# Side-chain swaps in an antibody Fv against an ABM domain-containing protein

The target, an ABM domain-containing protein: MTITVNILYQGEGEKAHLFADEMVSSGLVYKIRQQSGNLRYEYFVPLDNQQAILLIDEWENQEAIDIHHKSPMMTKIAELREKYQLRLKVTRYQQID

The starting Fv, numbered sequentially along each chain: VH: QVQLQESGPGLVKPSETLSLTCTVSGFSISNQIFHWVRQAPGKGLEWLGVIISEDIVNYNTPFTSRLTISVDTSKNQFSLKLSSVTAADTAVYYCARMFGMAFHHWGQGTLVTVSS VL: EIVLTQSPDFQSVTPKEKVTITCRASQSVENGLHWYQQKPDQSPKLLIKHASTLVSGIPSRFSGSGSGTDFTLTINSLEAEDAATYYCQQFFHPPITFGQGTKLEIK

All structures and binding outcomes here are computational predictions, not measurements.

## Heavy CDR2 and its neighbouring loops

The first variant combines heavy F34L, heavy I52F and light H93N. Heavy Phe34 makes no lasting target contact, heavy Ile52 rests against target Glu22, Ser25 and Ser26, and light His93 lies against target Tyr30.

The combination is predicted to improve binding and becomes the template, the design on which variants are built until one outranks it. Heavy Phe52 and light Asn93 keep their predecessors' partners, while heavy Ile33 trades target Ser25 for Leu18 and light Pro94 gains target Gly27. The larger ring may cover the target helix more fully, though its share is not isolated.

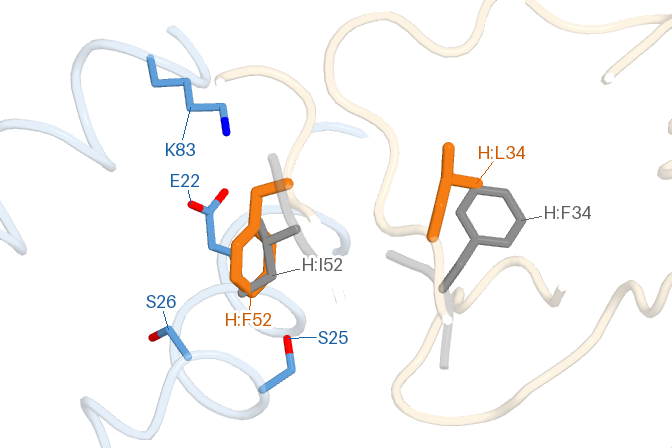
Heavy I52F and F34L with target Glu22, Ser25, Ser26 and Lys83, showing old side chains in gray, new ones in orange and target residues in blue. Here and below, any dashes link polar atoms that lie close in one sampled model; some don't hold up in repeat predictions, and the text doesn't count them.

Next come heavy S53D and M101L. Ser53 grazes target Lys83, and Met101, in CDR3, contacts target Ala20, Val24 and Tyr43 while its backbone hydrogen-bonds to Asp21.

This variant ranks worse. Asp53 forms a salt bridge with Lys83, and Leu101 keeps the backbone bond and lies against Asp21 and Val24, but misses Ala20 and Tyr43. Leucine's shorter reach may cost more than the bridge returns.

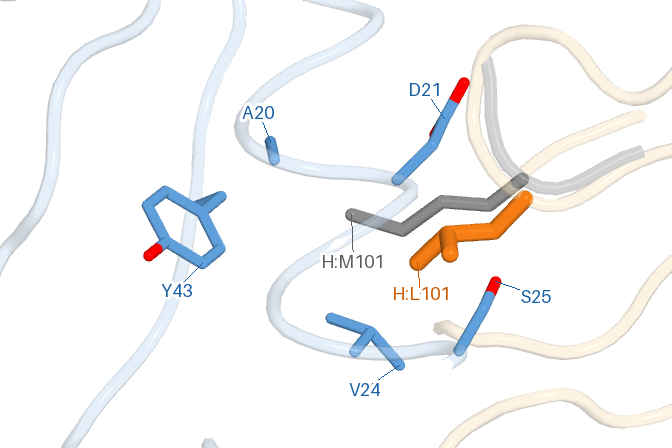
Heavy M101L with target Ala20, Asp21, Val24 and Tyr43.

## The two CDR3 loops

Heavy N31E is paired with heavy F99H. Asn31 only brushes target Leu18, whereas Phe99 covers target Glu14, His17 and Leu18.

Predicted binding is reduced. Glu31 stays marginal, and His99 engages only Glu14, with a hydrogen bond. Light Asn93 gains a bond to target Arg33, but heavy Arg97 loses its salt bridge to Glu14, a plausible source of the decline.

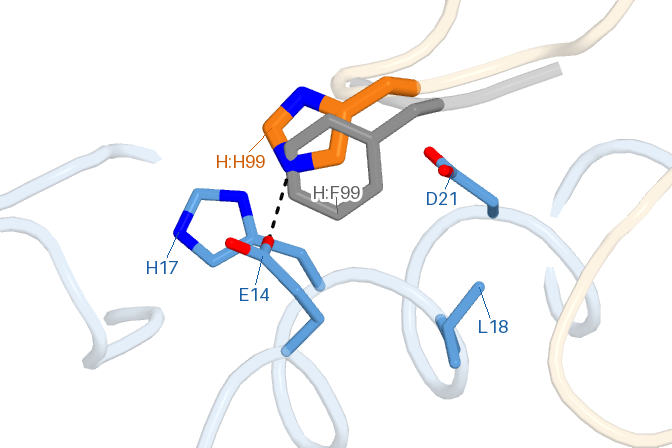
Heavy F99H with target Glu14, His17, Leu18 and Asp21.

Heavy R97G and light P94A replace the arginine that pairs with target Glu14 and the proline that sits against target Gly27.

The predicted effect is negative. Gly97 has no lasting contact, Ala94 merely skims the surface, and heavy Met101 leaves target Val24. New contacts elsewhere, including light Phe91 with target Asp21, apparently cannot offset the missing charge pair and looser fit.

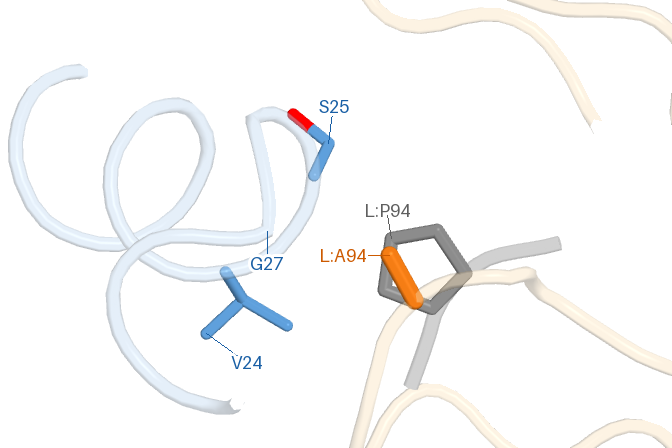
Light P94A with target Val24, Ser25 and Gly27.

Heavy G100K comes with light N93M and P94E. In the template, the Gly100 backbone hydrogen-bonds to target Asp21, Asn93 meets target Tyr30, and Pro94 meets target Gly27.

This variant ranks far worse. It cannot be placed reliably on the target, so contacts offer no explanation. Adding charges in close quarters, where they must shed water, is one possible cause.

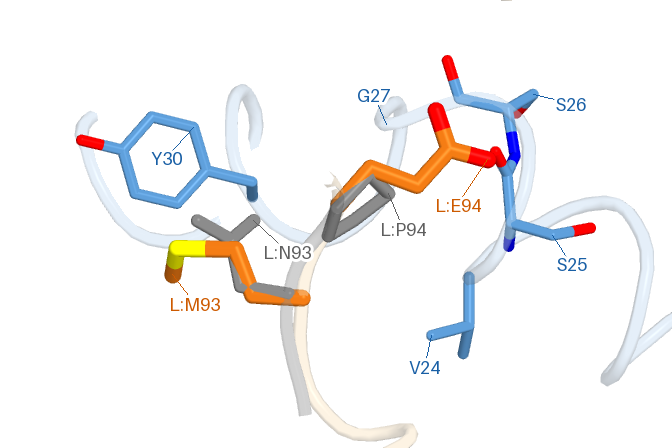
Light P94E and N93M overlaid on the template's pose, with target Val24, Ser25, Gly27 and Tyr30.

Heavy F99H returns, now with heavy G100L. Phe99 spans target Glu14, His17 and Leu18, and Gly100 offers only its backbone bond to target Asp21.

Predicted binding is improved, and both swaps enter the template. His99 now lies against His17 and hydrogen-bonds to it. Leu100 keeps the Asp21 bond and reaches target His17 and Val45, although light Phe91 draws away from target Val24 and Ser25. Unlike in the earlier His99 variant, heavy Arg97 keeps its salt bridge. Leucine may fill space that glycine leaves empty and help orient the neighbouring histidine.

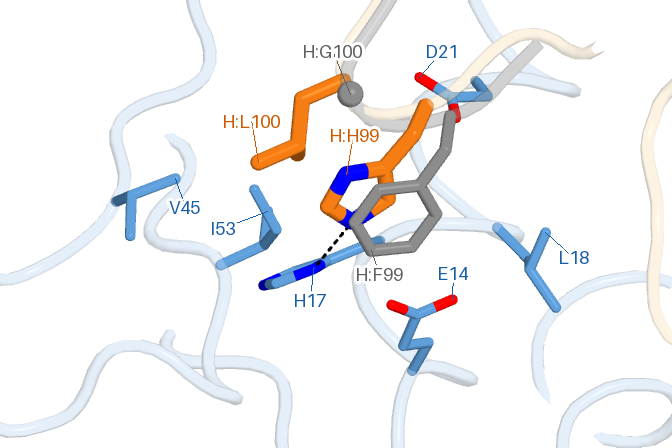
Heavy F99H and G100L with target Glu14, His17, Asp21 and Val45.

## The light loops and heavy CDR3

Light E30G and F92Y are tried together. Glu30 sits near the similarly charged target Glu42, and Phe92 contacts target Arg33, with a backbone hydrogen bond.

Predicted binding is essentially unchanged, so the template stays. Gly30 makes no lasting contact, Tyr92 behaves like phenylalanine, and light Phe91 regains target Val24 and Ser25. Repulsion between the glutamates seems to be a minor burden at most.

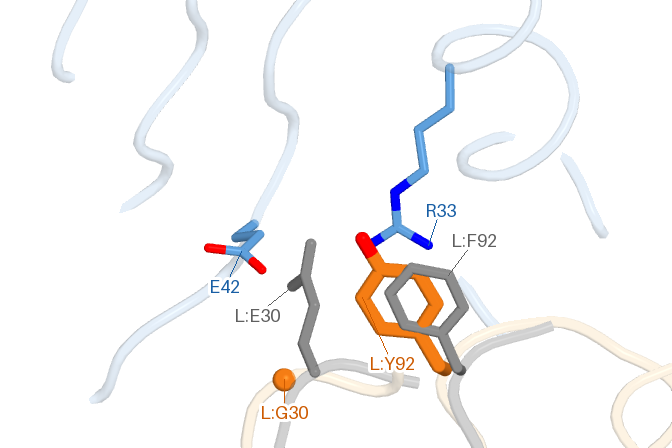
Light F92Y and E30G with target Arg33 and Glu42.

The next swaps are heavy M98K, heavy L100A and light N93Y. Met98 rests against target Asp21, Leu100 contacts target His17, Val45 and Asp21, and Asn93 touches target Tyr30.

The variant is expected to be a much weaker binder. No dependable arrangement of the complex emerges, leaving the cause open. Losing leucine's nonpolar surface, confining a lysine or crowding Tyr30 could each contribute.

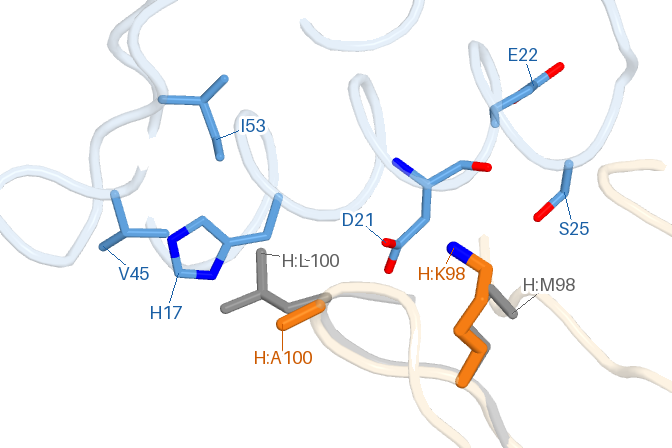
Heavy L100A and M98K overlaid on the template's pose, with target His17, Asp21, Glu22 and Val45.

Heavy N31D and M101V accompany light N31H. Heavy Asn31 grazes target Leu18, heavy Met101 contacts target Ala20 and Val24 and bonds to Asp21, and light Asn31 has no regular partner.

The variant ranks about level and is not kept. Both swaps at position 31 remain peripheral. Val101 loses Ala20 but retains Val24 and the backbone bond, while light Phe91 recovers target Val24 and Ser25, perhaps compensating for the smaller side chain.

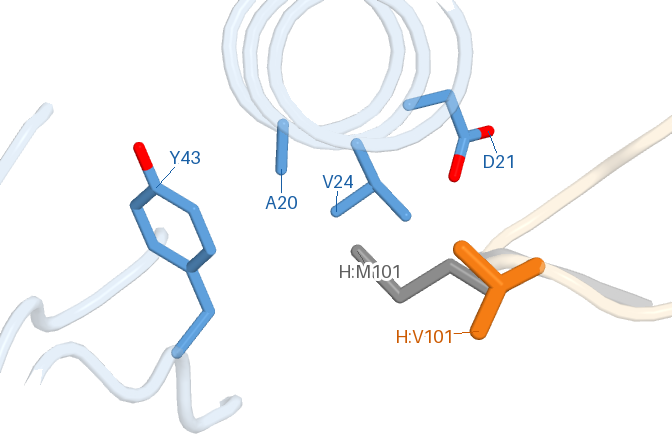
Heavy M101V with target Ala20, Asp21, Val24 and Tyr43.

Heavy Q32V is combined with heavy L100H. Gln32 lightly touches target Leu18, and the Leu100 side chain lies against target His17 and Val45.

The pair is predicted to impair binding. Val32 falls out of contact, and His100 keeps His17 and the bond to target Asp21 but exchanges Val45 for a hydrogen bond to target Glu14. Heavy Arg97 loses its salt bridge, and heavy His99 its bond to His17. The new polar contact may displace more useful ones.

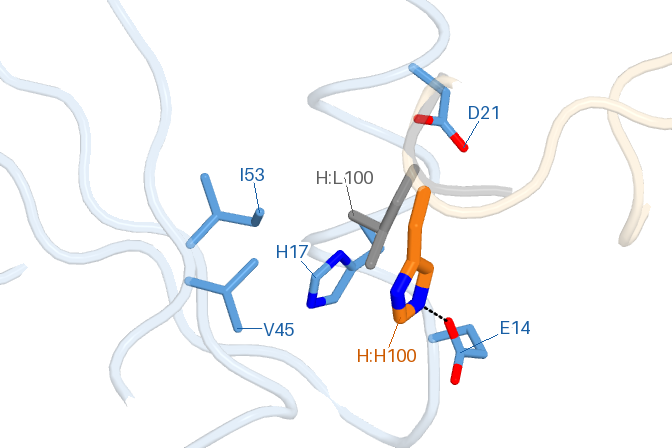
Heavy L100H with target Glu14, His17, Asp21 and Val45.

## Light CDR3 and target Arg33

Heavy S53D is now paired with light F92Y. In this template Ser53 has no consistent partner, and Phe92 engages target Arg33.

The predicted effect is neutral, and neither swap is adopted. Tyr92 preserves the Arg33 contact and backbone bond. Asp53 forms a salt bridge with target Lys83 but also approaches target Glu22, so attraction and repulsion may cancel.

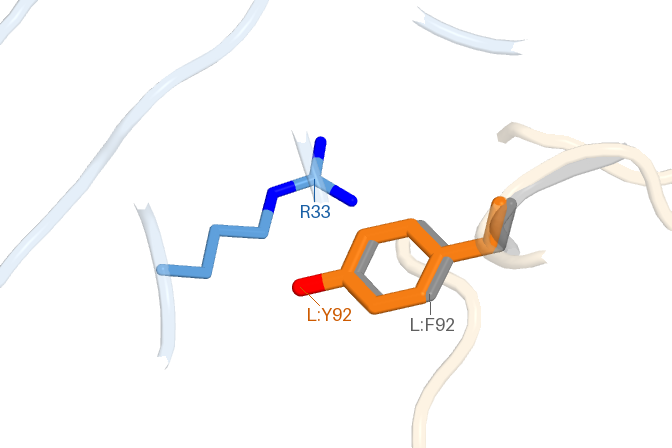
Light F92Y with target Arg33.

Light F91Y and F92Y add hydroxyls to adjacent rings. Phe91 just reaches target Val24, while Phe92 lies against target Arg33 and bonds to it through the backbone.

This variant ranks better and becomes the template. Tyr91 still only grazes Val24, and Tyr92 gives up the backbone bond but covers target Tyr30 as well as Arg33. Light Pro94 gains target Ser25, light Glu30 is no longer near target Glu42, and heavy Asn58 loses its packing against target Ser26. Since earlier F92Y variants are neutral, Tyr91 or the pairing may reseat the loop, but F91Y is not tested alone.

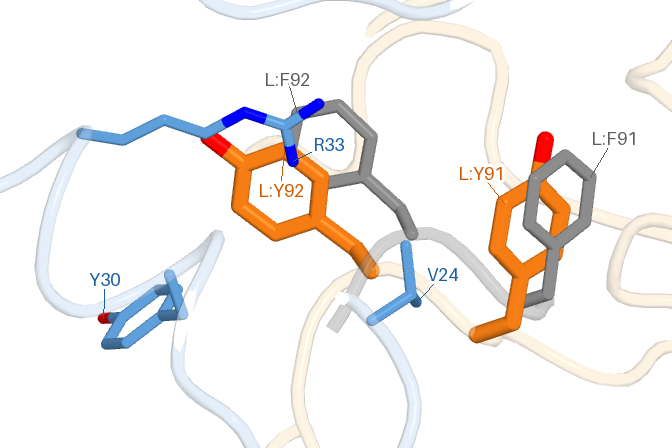
Light F91Y and F92Y with target Val24, Tyr30 and Arg33.

## The heavy loops along the target helix

Heavy Q32W and V50N alter residues that make only glancing contact, Gln32 with target Leu18 and Val50 with target Ser25.

Predicted binding is sharply reduced. Trp32 settles against target Glu14 and Leu18, Asn50 stays marginal, and heavy His99 gains a bond to Glu14. However, heavy Ile33 loses Leu18, heavy Phe52 loses target Ser26, and heavy Asn58 loses its bond to the Ser25 backbone. The bulky indole may make its contacts by shifting other residues off the helix.

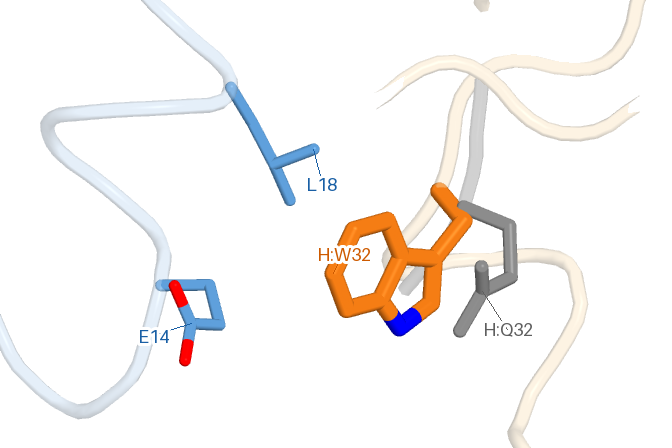
Heavy Q32W with target Glu14 and Leu18.

Heavy I33Y is tried with heavy H99F. Ile33 nestles among target Leu18, Asp21 and Glu22, and His99 hydrogen-bonds to target His17.

The predicted effect is strongly negative, and the complex is too uncertain for its contacts to be read. Phenylalanine cannot make histidine's hydrogen bond, but earlier templates accommodate it, so crowding by Tyr33 is a reasonable, unproven suspect.

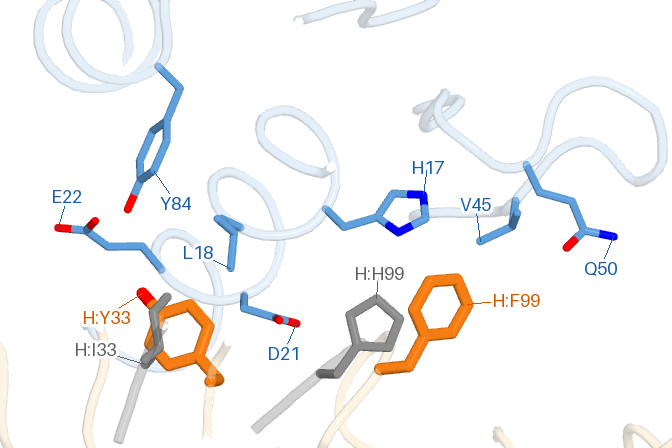
Heavy I33Y and H99F with target His17, Leu18, Asp21 and Glu22.

Heavy N31L, H35Y and M101F come together. Asn31 brushes target Leu18, His35 brushes target Ser25, and Met101 contacts target Ala20 and Val24 and bonds to Asp21.

The variant is expected to be a weaker binder. Leu31 and Tyr35 make only faint contact, while Phe101 keeps methionine's partners and adds target Tyr43. Heavy Asn58 loses its Ser25 bond and heavy Met98 leaves Asp21, suggesting that the larger rings disturb the surrounding fit.

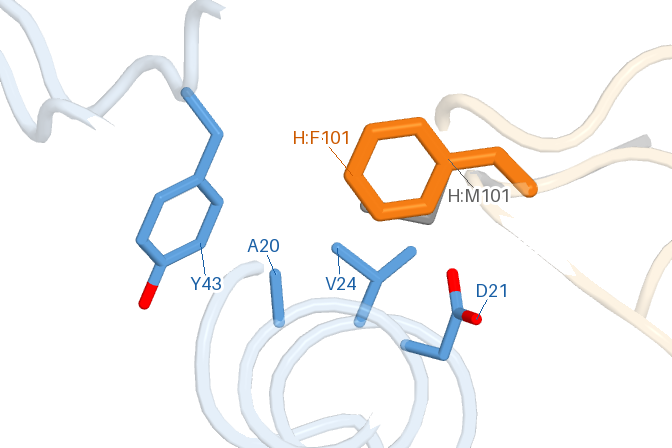
Heavy M101F with target Ala20, Asp21, Val24 and Tyr43.

Heavy Q32R is paired with heavy F52H. Gln32 skims target Leu18, and Phe52 covers target Glu22, Ser25 and Ser26, with a backbone bond to Lys83.

This variant ranks far worse, even though Arg32 forms a salt bridge with target Glu14 and His52 hydrogen-bonds to Ser25. The Lys83 bond disappears, heavy Ile33 loses Leu18, and light Pro94 loses Ser25. As with tryptophan, a large residue at heavy 32 may unseat Ile33.

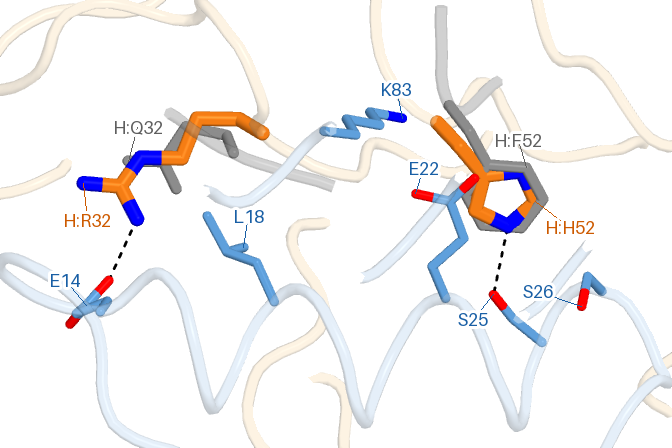
Heavy F52H and Q32R with target Glu14, Leu18, Glu22, Ser25 and Lys83.

Heavy S53D and M101L are repeated on the current template. Ser53 grazes target Lys83, and the Met101 side chain touches target Ala20 and Val24.

This time predicted binding is about unchanged, and the template stands. Asp53 makes no salt bridge, and Leu101 again engages target Asp21 and Val24. Methionine here already lacks its contact with target Tyr43, so replacing it may cost less than before.

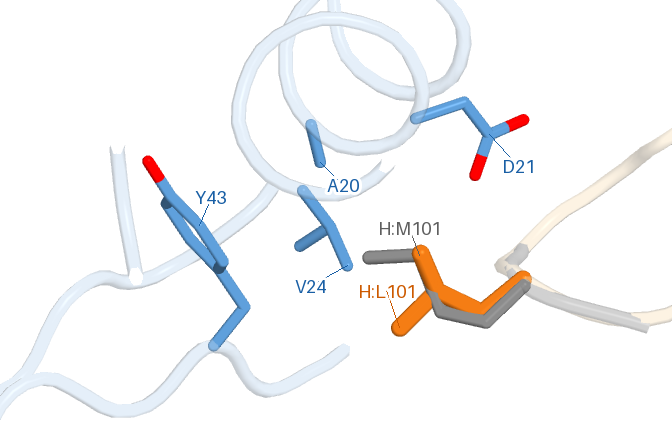
Heavy M101L with target Ala20, Asp21, Val24 and Tyr43.

Heavy F52H and I56R join light Y92W. Phe52 contacts target Glu22, Ser25, Ser26 and Lys83, Ile56 just reaches Glu22, and Tyr92 covers target Tyr30 and Arg33.

The predicted effect is neutral, and the swaps are not kept. His52 keeps the helix contacts and bonds to Ser25 instead of Lys83. Arg56 pairs with Glu22 but nears the positive target Lys76, and Trp92 trades Tyr30 for target Glu42. Heavy Asn58 loses its Ser25 bond, and light Pro94 shifts onto Tyr30. Gains and losses probably balance.

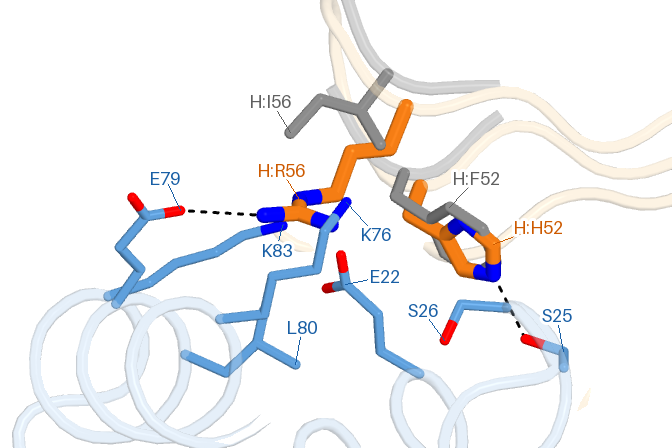
Heavy F52H and I56R with target Glu22, Ser25, Ser26, Lys76 and Lys83.

## The whole interface

The best design carries heavy F34L, I52F, F99H and G100L with light F91Y, F92Y and H93N. It ranks far better than the start, and its interface is predicted with confidence.

Its sequence: VH: QVQLQESGPGLVKPSETLSLTCTVSGFSISNQILHWVRQAPGKGLEWLGVIFSEDIVNYNTPFTSRLTISVDTSKNQFSLKLSSVTAADTAVYYCARMHLMAFHHWGQGTLVTVSS VL: EIVLTQSPDFQSVTPKEKVTITCRASQSVENGLHWYQQKPDQSPKLLIKHASTLVSGIPSRFSGSGSGTDFTLTINSLEAEDAATYYCQQYYNPPITFGQGTKLEIK

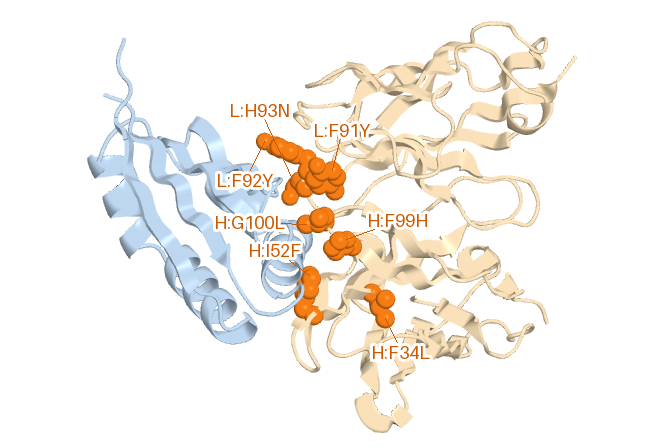
The final complex, with the target in pale blue, the binder in pale orange and side chains that differ from the start as orange spheres.

The predictions favor a heavy CDR3 fitted closely to the target helix around Asp21. That means a positive Arg97 for target Glu14, Met98 against Asp21, and a hydrogen-bonding His99 beside a nonpolar Leu100 that reaches target His17 and Val45. The backbones of heavy 100 and 101 bond to Asp21, and an aliphatic side chain at 101 covers target Val24.

Further along, they favor a compact heavy Ile33 on target Leu18, a ring at heavy 52 over target Glu22, Ser25 and Ser26, and heavy Asn58 bonded to the Ser25 backbone. In the light chain, Tyr91, Tyr92, Asn93 and Pro94 together suit the target surface from Val24 to Arg33.

The predictions disfavor variants that break the Arg97 salt bridge, enlarge heavy 32 or 33, replace light Pro94, or put lysine at heavy 98 or 100, though each lesson rests on combined swaps. An added salt bridge or larger ring tends to bring no predicted benefit when existing contacts give way to it.